# Mutations in a minibinder against the Death-on-curing protein

The starting design was a 65-residue minibinder that laid two helices and their adjoining loops against the Death-on-curing protein from Eubacteriales.

Target sequence: MKRISVEQVIKLHDKLVGATGGHTGVRDFKLLESALNNAYATFDGRDLYEALEAKCANICFCMVYNHPFIDGNKRIGLYVMLILLEYNEMKLDFSQDDLVDLGLGIANGTYKQDYIQKWIIDHKV

Starting binder: MKRRKRKKRRNRRYEQFRKVFDKIMDEKKIQGEISSDYDEDELDLEELLKLLEVLVQVMPGYFDQ

Modelled complex:
Amino acid sequence: MKRISVEQVIKLHDKLVGATGGHTGVRDFKLLESALNNAYATFDGRDLYEALEAKCANICFCMVYNHPFIDGNKRIGLYVMLILLEYNEMKLDFSQDDLVDLGLGIANGTYKQDYIQKWIIDHKV
Amino acid sequence: MKRRKRKKRRNRRYEQFRKVFDKIMDEKKIQGEISSDYDEDELDLEELLKLLEVLVQVMPGYFDQ
Repeated sequence: MKRISVEQVIKLHDKLVGATGGHTGVRDFKLLESALNNAYATFDGRDLYEALEAKCANICFCMVYNHPFIDGNKRIGLYVMLILLEYNEMKLDFSQDDLVDLGLGIANGTYKQDYIQKWIIDHKV
Repeated sequence: MKRRKRKKRRNRRYEQFRKVFDKIMDEKKIQGEISSDYDEDELDLEELLKLLEVLVQVMPGYFDQ
């Protein structure tokens, strides 16, 4: 699987905040590392998140949950997920209403790892 | 919320993102026809930044409100 580095996400976040406003900066570097690495975690030699969509959903969820940046955690989490899916050859098709619903559910804590993963599967081309 | 419309309307802003992504990949394919000449697993920061610029328009600011 093609992966994004911590350093690349920091630079993407800088661009995001520069374009939309808000405070730049990493609030907790360890939590940022955790949000990007948890998707590749193994237990007893087996992946905890085996499928591509499971890994990408986990990255998105952990970016929001861990709150590693000062601002923009919700947007950067969603955008990194969408970018990784495209680089790993998973094409999605969805409405604006679908995307807004996903984003709001993640933001208010209603939609977690398993829902985000199912959302990706349901919108796969 | 438990029920969606039967017909999905395409997200035009996200379609633009996919077109930009496809264009970037097509340009890479022309420049490097043999994948062994390039590290396919490595992400390019300049590509990522260009893609992010497009994606910023996909989720308007009300998402954070």

Binder helix 1 presented Y14, F17 and F21 to the surface around target L82, E86 and Y87. Helix 2 set a row of leucines against target residues including L12, K15 and Y79, and the tail reached target R75. All interfaces were computer-generated, and effects on binding were predicted from them rather than measured.

## 1. L49N, L52Y

L49N with L52Y was predicted to impair binding relative to the starting design, which remained the template, meaning the best design so far. Both new residues hydrogen-bonded to target K15 but lost target L12, and the binder shifted. Polar contacts apparently replaced the leucines' hydrophobic packing poorly.

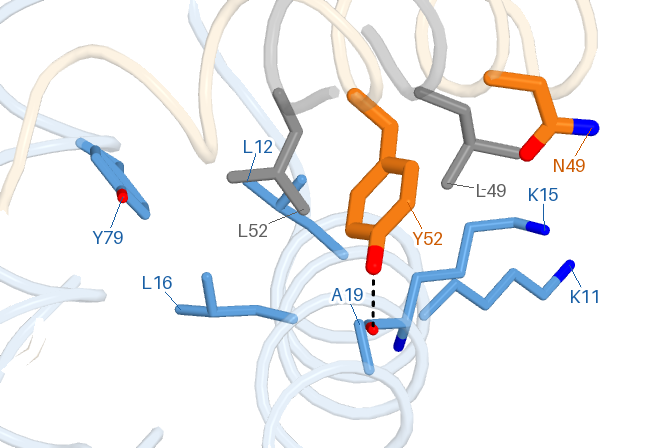
L49N and L52Y, with old side chains gray and new ones orange, near target L12, K15 and L16 in blue. Only one of the repeated predictions is pictured each time, with dashes for its possible hydrogen bonds; the text goes by what most predictions agree on, which may be fewer bonds.

## 2. R10Q

R10Q was predicted to impair binding. Glutamine gave up the salt bridge to target D93 and only grazed target Q96 and D97. The binder's neighboring N11 also lost hydrogen bonds, suggesting that arginine had helped position this loop.

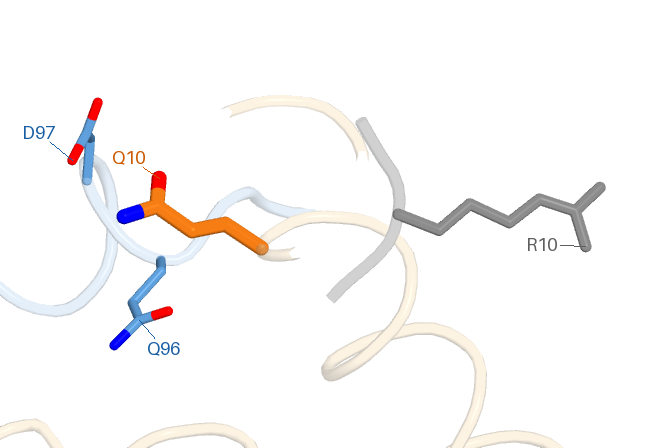
R10Q near target Q96 and D97, with the old binder overlaid on the new pose.

## 3. L48I, E53D, Y62E

Together, L48I, E53D and Y62E were predicted to impair binding severely. L48 had rested against target I4, Q8 and L12, and E53 against target K15, while Y62 was peripheral. The mutant could not be placed reliably, leaving the cause unresolved.

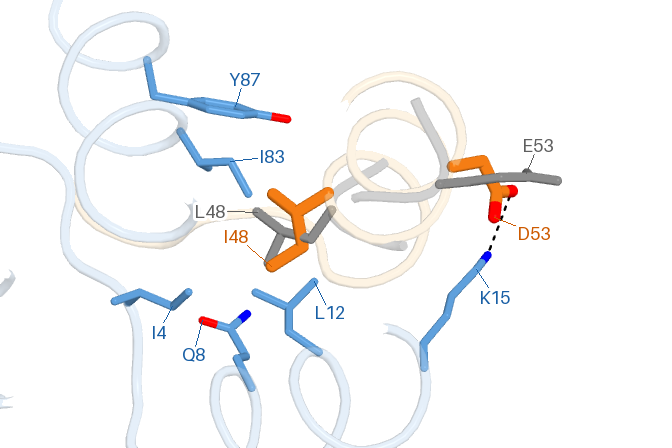
L48I and E53D with target I4, Q8, L12 and K15.

## 4. G61L

G61L was predicted to improve binding and was carried forward. Glycine had offered a backbone hydrogen bond to target R75. Leucine nestled among target R75, L78, Y79 and L99, its backbone now bonding to that tyrosine. Covering this largely hydrophobic patch probably outweighed the hydrogen bonds lost at binder N11.

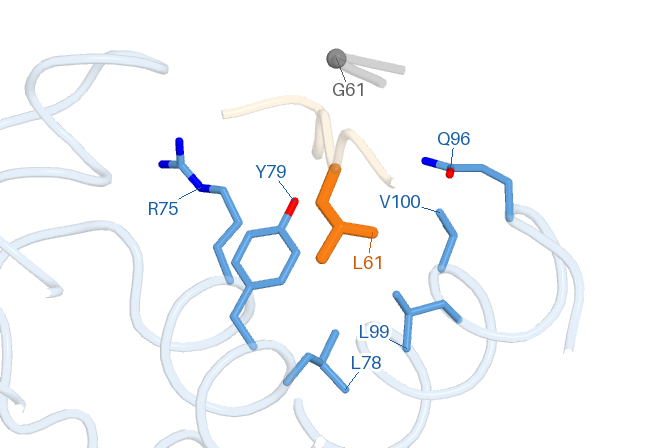
G61L among target R75, L78, Y79 and L99, with the old binder overlaid.

## 5. K8S, L49K, L55M

The mutant combining K8S, L49K and L55M was predicted to impair binding greatly, and no dependable complex emerged. K8S removed the charge paired with target D98, L49K put a positive charge where leucine had met target L12 and K15, and L55M reshaped a hydrophobic contact. Any could have contributed.

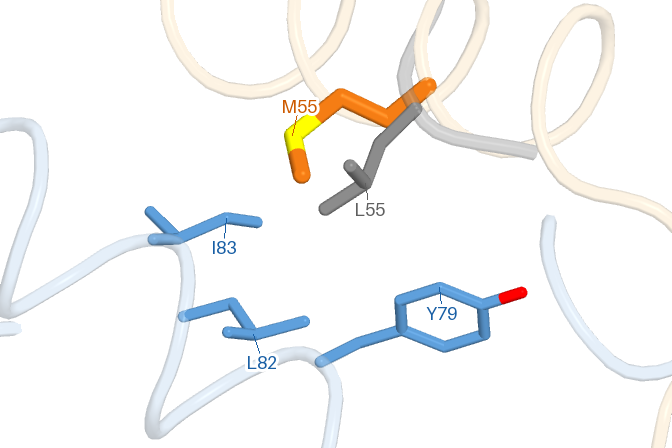
L55M with target Y79, L82 and I83.

## 6. Q16I, M25V, D64L

Q16I, M25V and D64L were predicted to improve binding, and all entered the template. D64 had lacked a stable contact in the preceding template, whereas L64 lay against target K74 and G103 and made a backbone hydrogen bond to target R75. Neither I16 nor V25 engaged the target consistently, making D64L the likeliest contributor, although it was not isolated.

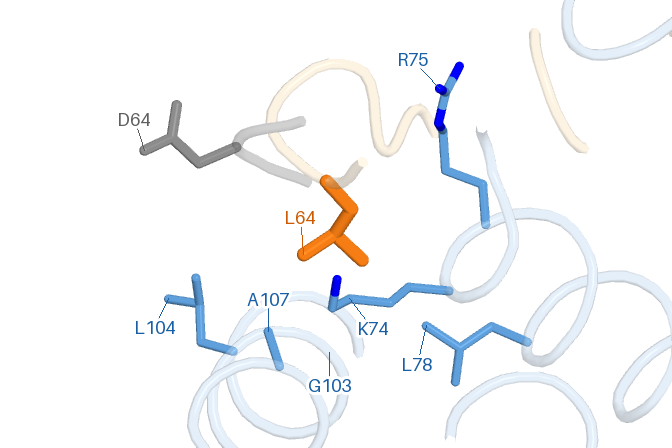
D64L near target K74, R75 and G103, with the old binder overlaid.

## 7. F21N, L55Q, L61E

Introducing F21N, L55Q and L61E was predicted to impair binding sharply, and the binder's placement became uncertain. Polar or charged groups replaced side chains that had covered target Y87, Y79, L82 and L99, plausibly stripping hydrophobic contact from several regions at once.

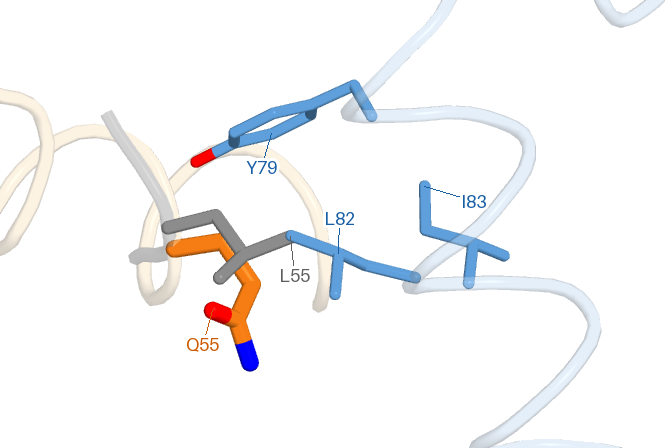
L55Q with target Y79, L82 and I83.

## 8. N11H, D41L

N11H with D41L was predicted to improve binding, and this mutant became the template. H11 stayed against target F94 and S95, trading a hydrogen bond to the target backbone for one to target D93. L41 settled against target K2 and Y87, which aspartate had only brushed. Either change could have helped.

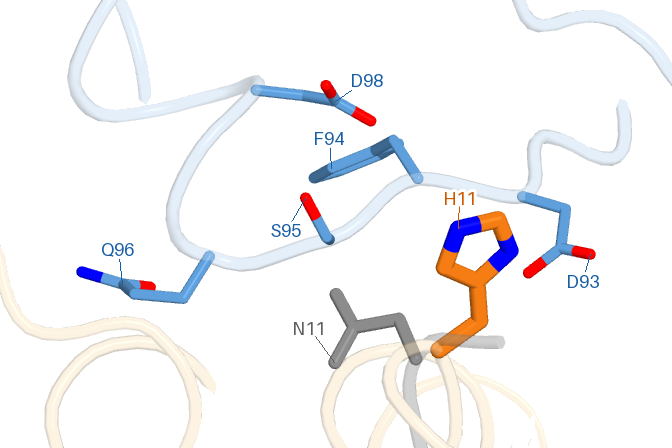
N11H beside target D93, F94 and S95.

## 9. L41Q, D44A

L41Q and D44A were predicted to impair binding strongly. Q41 exchanged leucine's packing against target K2 and Y87 for a backbone hydrogen bond to that tyrosine. Binder position 44 scarcely engaged the target before or after, so its role was unclear.

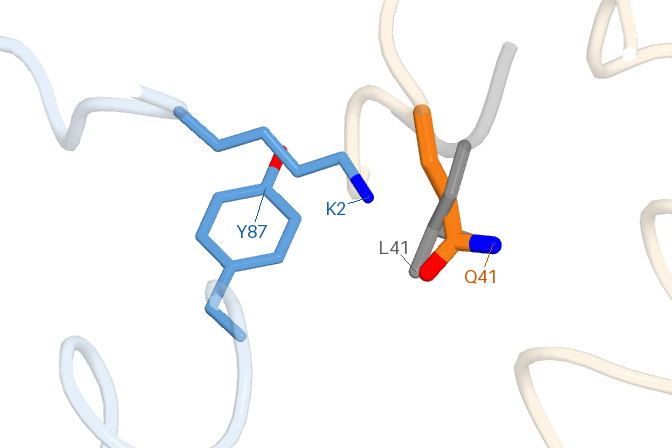
L41Q beside target K2 and Y87.

## 10. L41Q

L41Q alone was predicted to impair binding, though less than with D44A. Glutamine held no lasting target contact, supporting the inference that leucine's nonpolar surface suited the ring of target Y87 and the aliphatic stem of target K2.

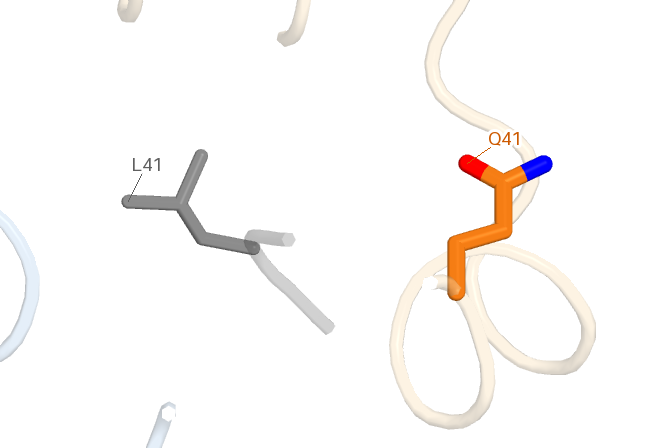
L41Q with the old binder overlaid and no target residue close enough to draw.

## 11. R10Q, L41Q, L45E

Combining R10Q, L41Q and L45E was predicted to impair binding heavily. E45 kept leucine's contact with target K11 and added a salt bridge, but Q41 disengaged and Q10 made only glancing contacts. The new charge pair did not rescue the mutant.

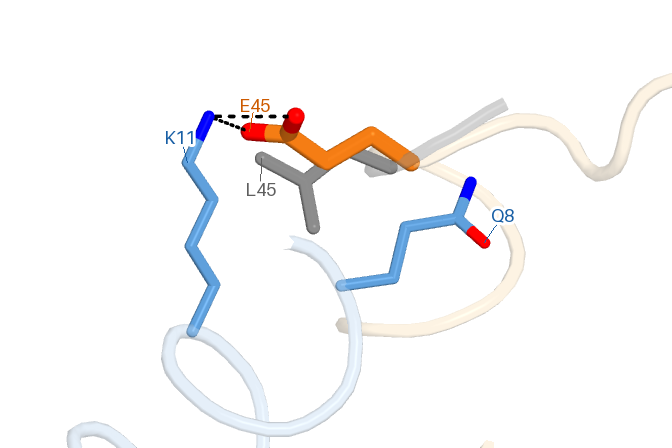
L45E beside target Q8 and K11.

## 12. R10Q, E15R, V56I

R10Q, E15R and V56I were predicted to leave binding about unchanged and were not retained. Q10 hydrogen-bonded to the backbone of target D97, R15 paired with target D93, and I56 extended beyond target Y79 to target L16 and T20, without net benefit. R10 had no salt bridge to lose in this template, perhaps making its replacement easier than in mutant 2.

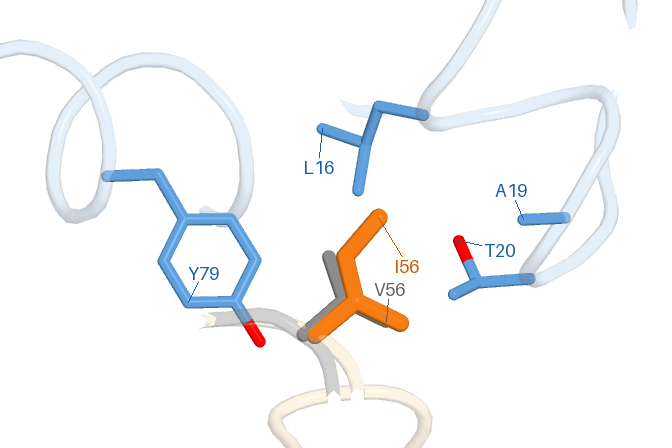
V56I among target L16, T20 and Y79.

## 13. R18S

R18S was predicted to have little effect on binding, and the template stood. Arginine had leaned on target E86, whereas serine hydrogen-bonded to target E86 and K91, apparently an even exchange.

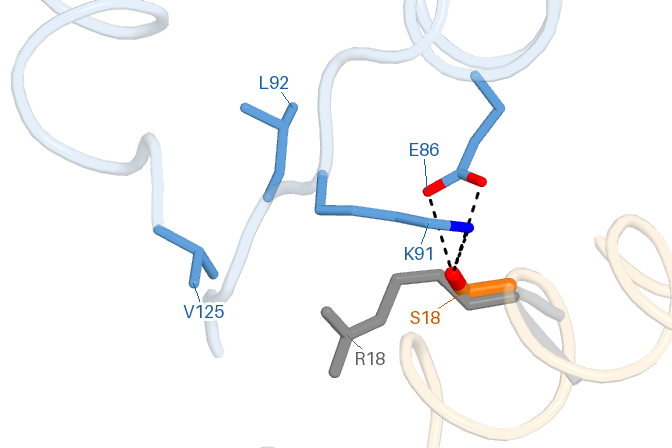
R18S beside target E86 and K91.

## 14. E15R, R18S, L41Q

E15R, R18S and L41Q together were predicted to impair binding severely. S18 again formed its hydrogen bonds, but R15 only skimmed target D93, and Q41 nearly lost target K2 and Y87. The contacts did not explain why the penalty exceeded that of L41Q alone.

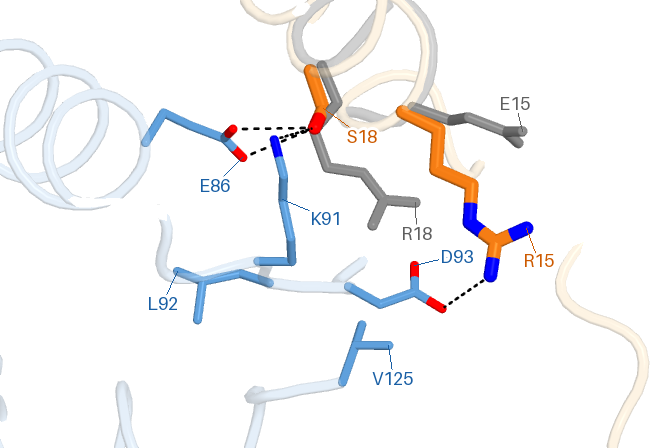
R18S and E15R near target E86, K91 and D93.

## 15. Y38R, L43P, L55N

Y38R, L43P and L55N were predicted to impair binding greatly, yielding no trustworthy arrangement. Y38 had contacted target K2 and E89, L43 target Y87, and L55 target Y79, L82 and I83. Proline may have distorted the loop, and asparagine probably suited the hydrophobic patch poorly, but the effects were inseparable.

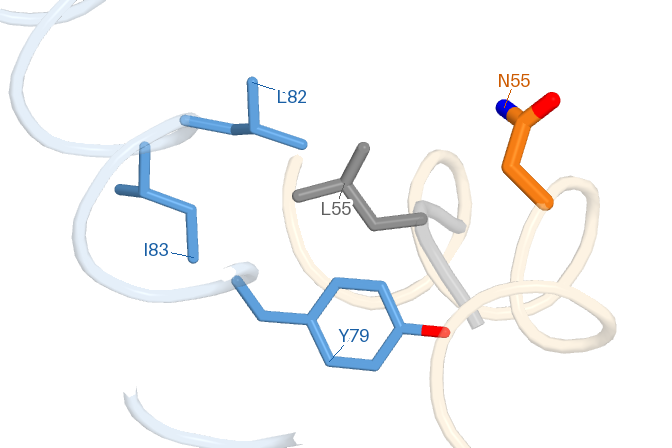
L55N overlaid on the earlier pose, with target Y79, L82 and I83.

## 16. F21W

F21W was predicted to impair binding strongly. Tryptophan still met target E86 and Y87, but binder H11 lost packing against target F94 and S95, and binder Y14 against target L82. The larger ring may have disturbed the seating of helix 1.

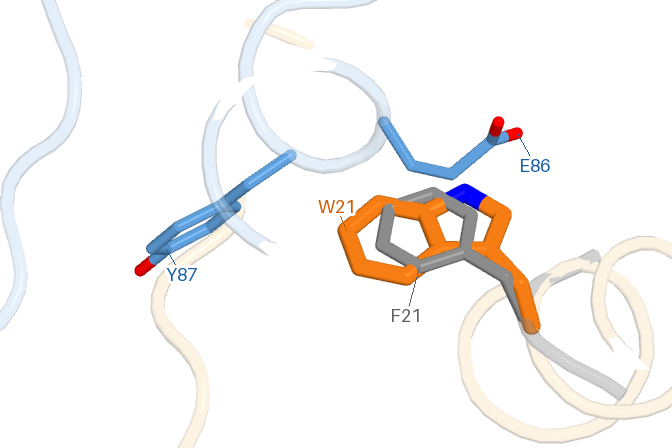
F21W beside target E86 and Y87.

## 17. I34L

I34L was predicted to leave binding essentially unaltered and was not adopted. Neither residue touched the target consistently, as expected for a neutral swap outside the interface.

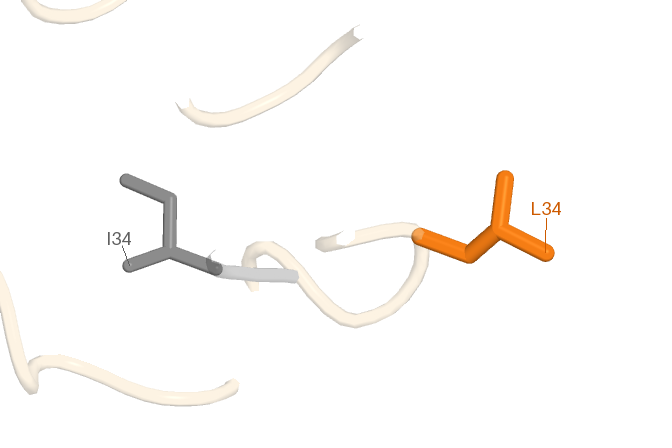
I34L with the old binder overlaid and no target residue close enough to draw.

## 18. L41Q, L43I

L41Q with L43I was predicted to impair binding sharply. I43 stayed against target Y87, reached target K2 and moved its backbone hydrogen bond to target Q8, while Q41 made only faint contacts. Binder F17 and L51 both lost target I83, suggesting that the disturbance spread to both helices.

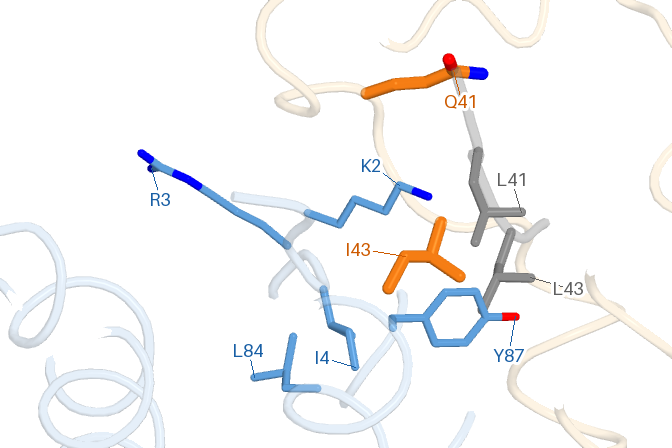
L43I and L41Q near target K2, I4 and Y87.

## The best design and what the target favors

Mutant 8, carrying N11H, Q16I, M25V, D41L, G61L and D64L, was the best overall. It was predicted to bind far better than the starting design, through a confidently modelled interface.

Final binder: MKRRKRKKRRHRRYEIFRKVFDKIVDEKKIQGEISSDYDELELDLEELLKLLEVLVQVMPLYFLQ

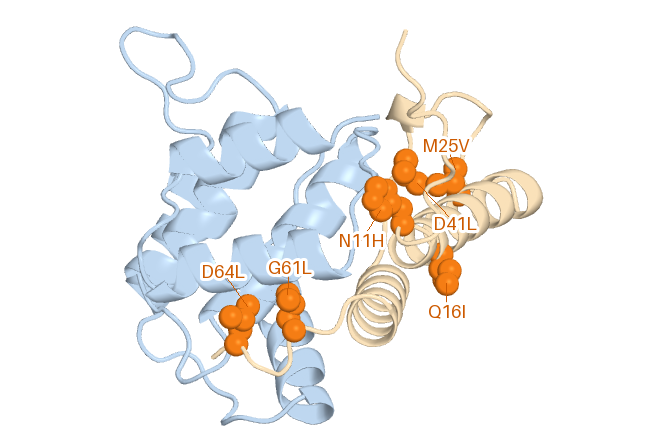
The final complex, with the target pale blue, the binder pale orange and mutated side chains as orange spheres.

The predictions favored broad hydrophobic coverage. Binder Y14, F17 and F21 supplied aromatic rings, while L48, L49, L52 and L55 covered the surface around target I4, L12, Y79 and I83. Single mutations supported leucine at binder 61, against target L78, Y79 and L99, leucine at binder 41, beside target Y87, and phenylalanine over tryptophan at binder 21. Binder L64 and H11 were favored only within combinations.

The predictions argued against glutamine at binder 41 and, on evidence from combined mutations, against polar replacements for the helix 2 leucines. Binder positions 18 and 34 tolerated the substitutions tried singly, but extra hydrogen bonds or salt bridges generally did not compensate for lost hydrophobic packing.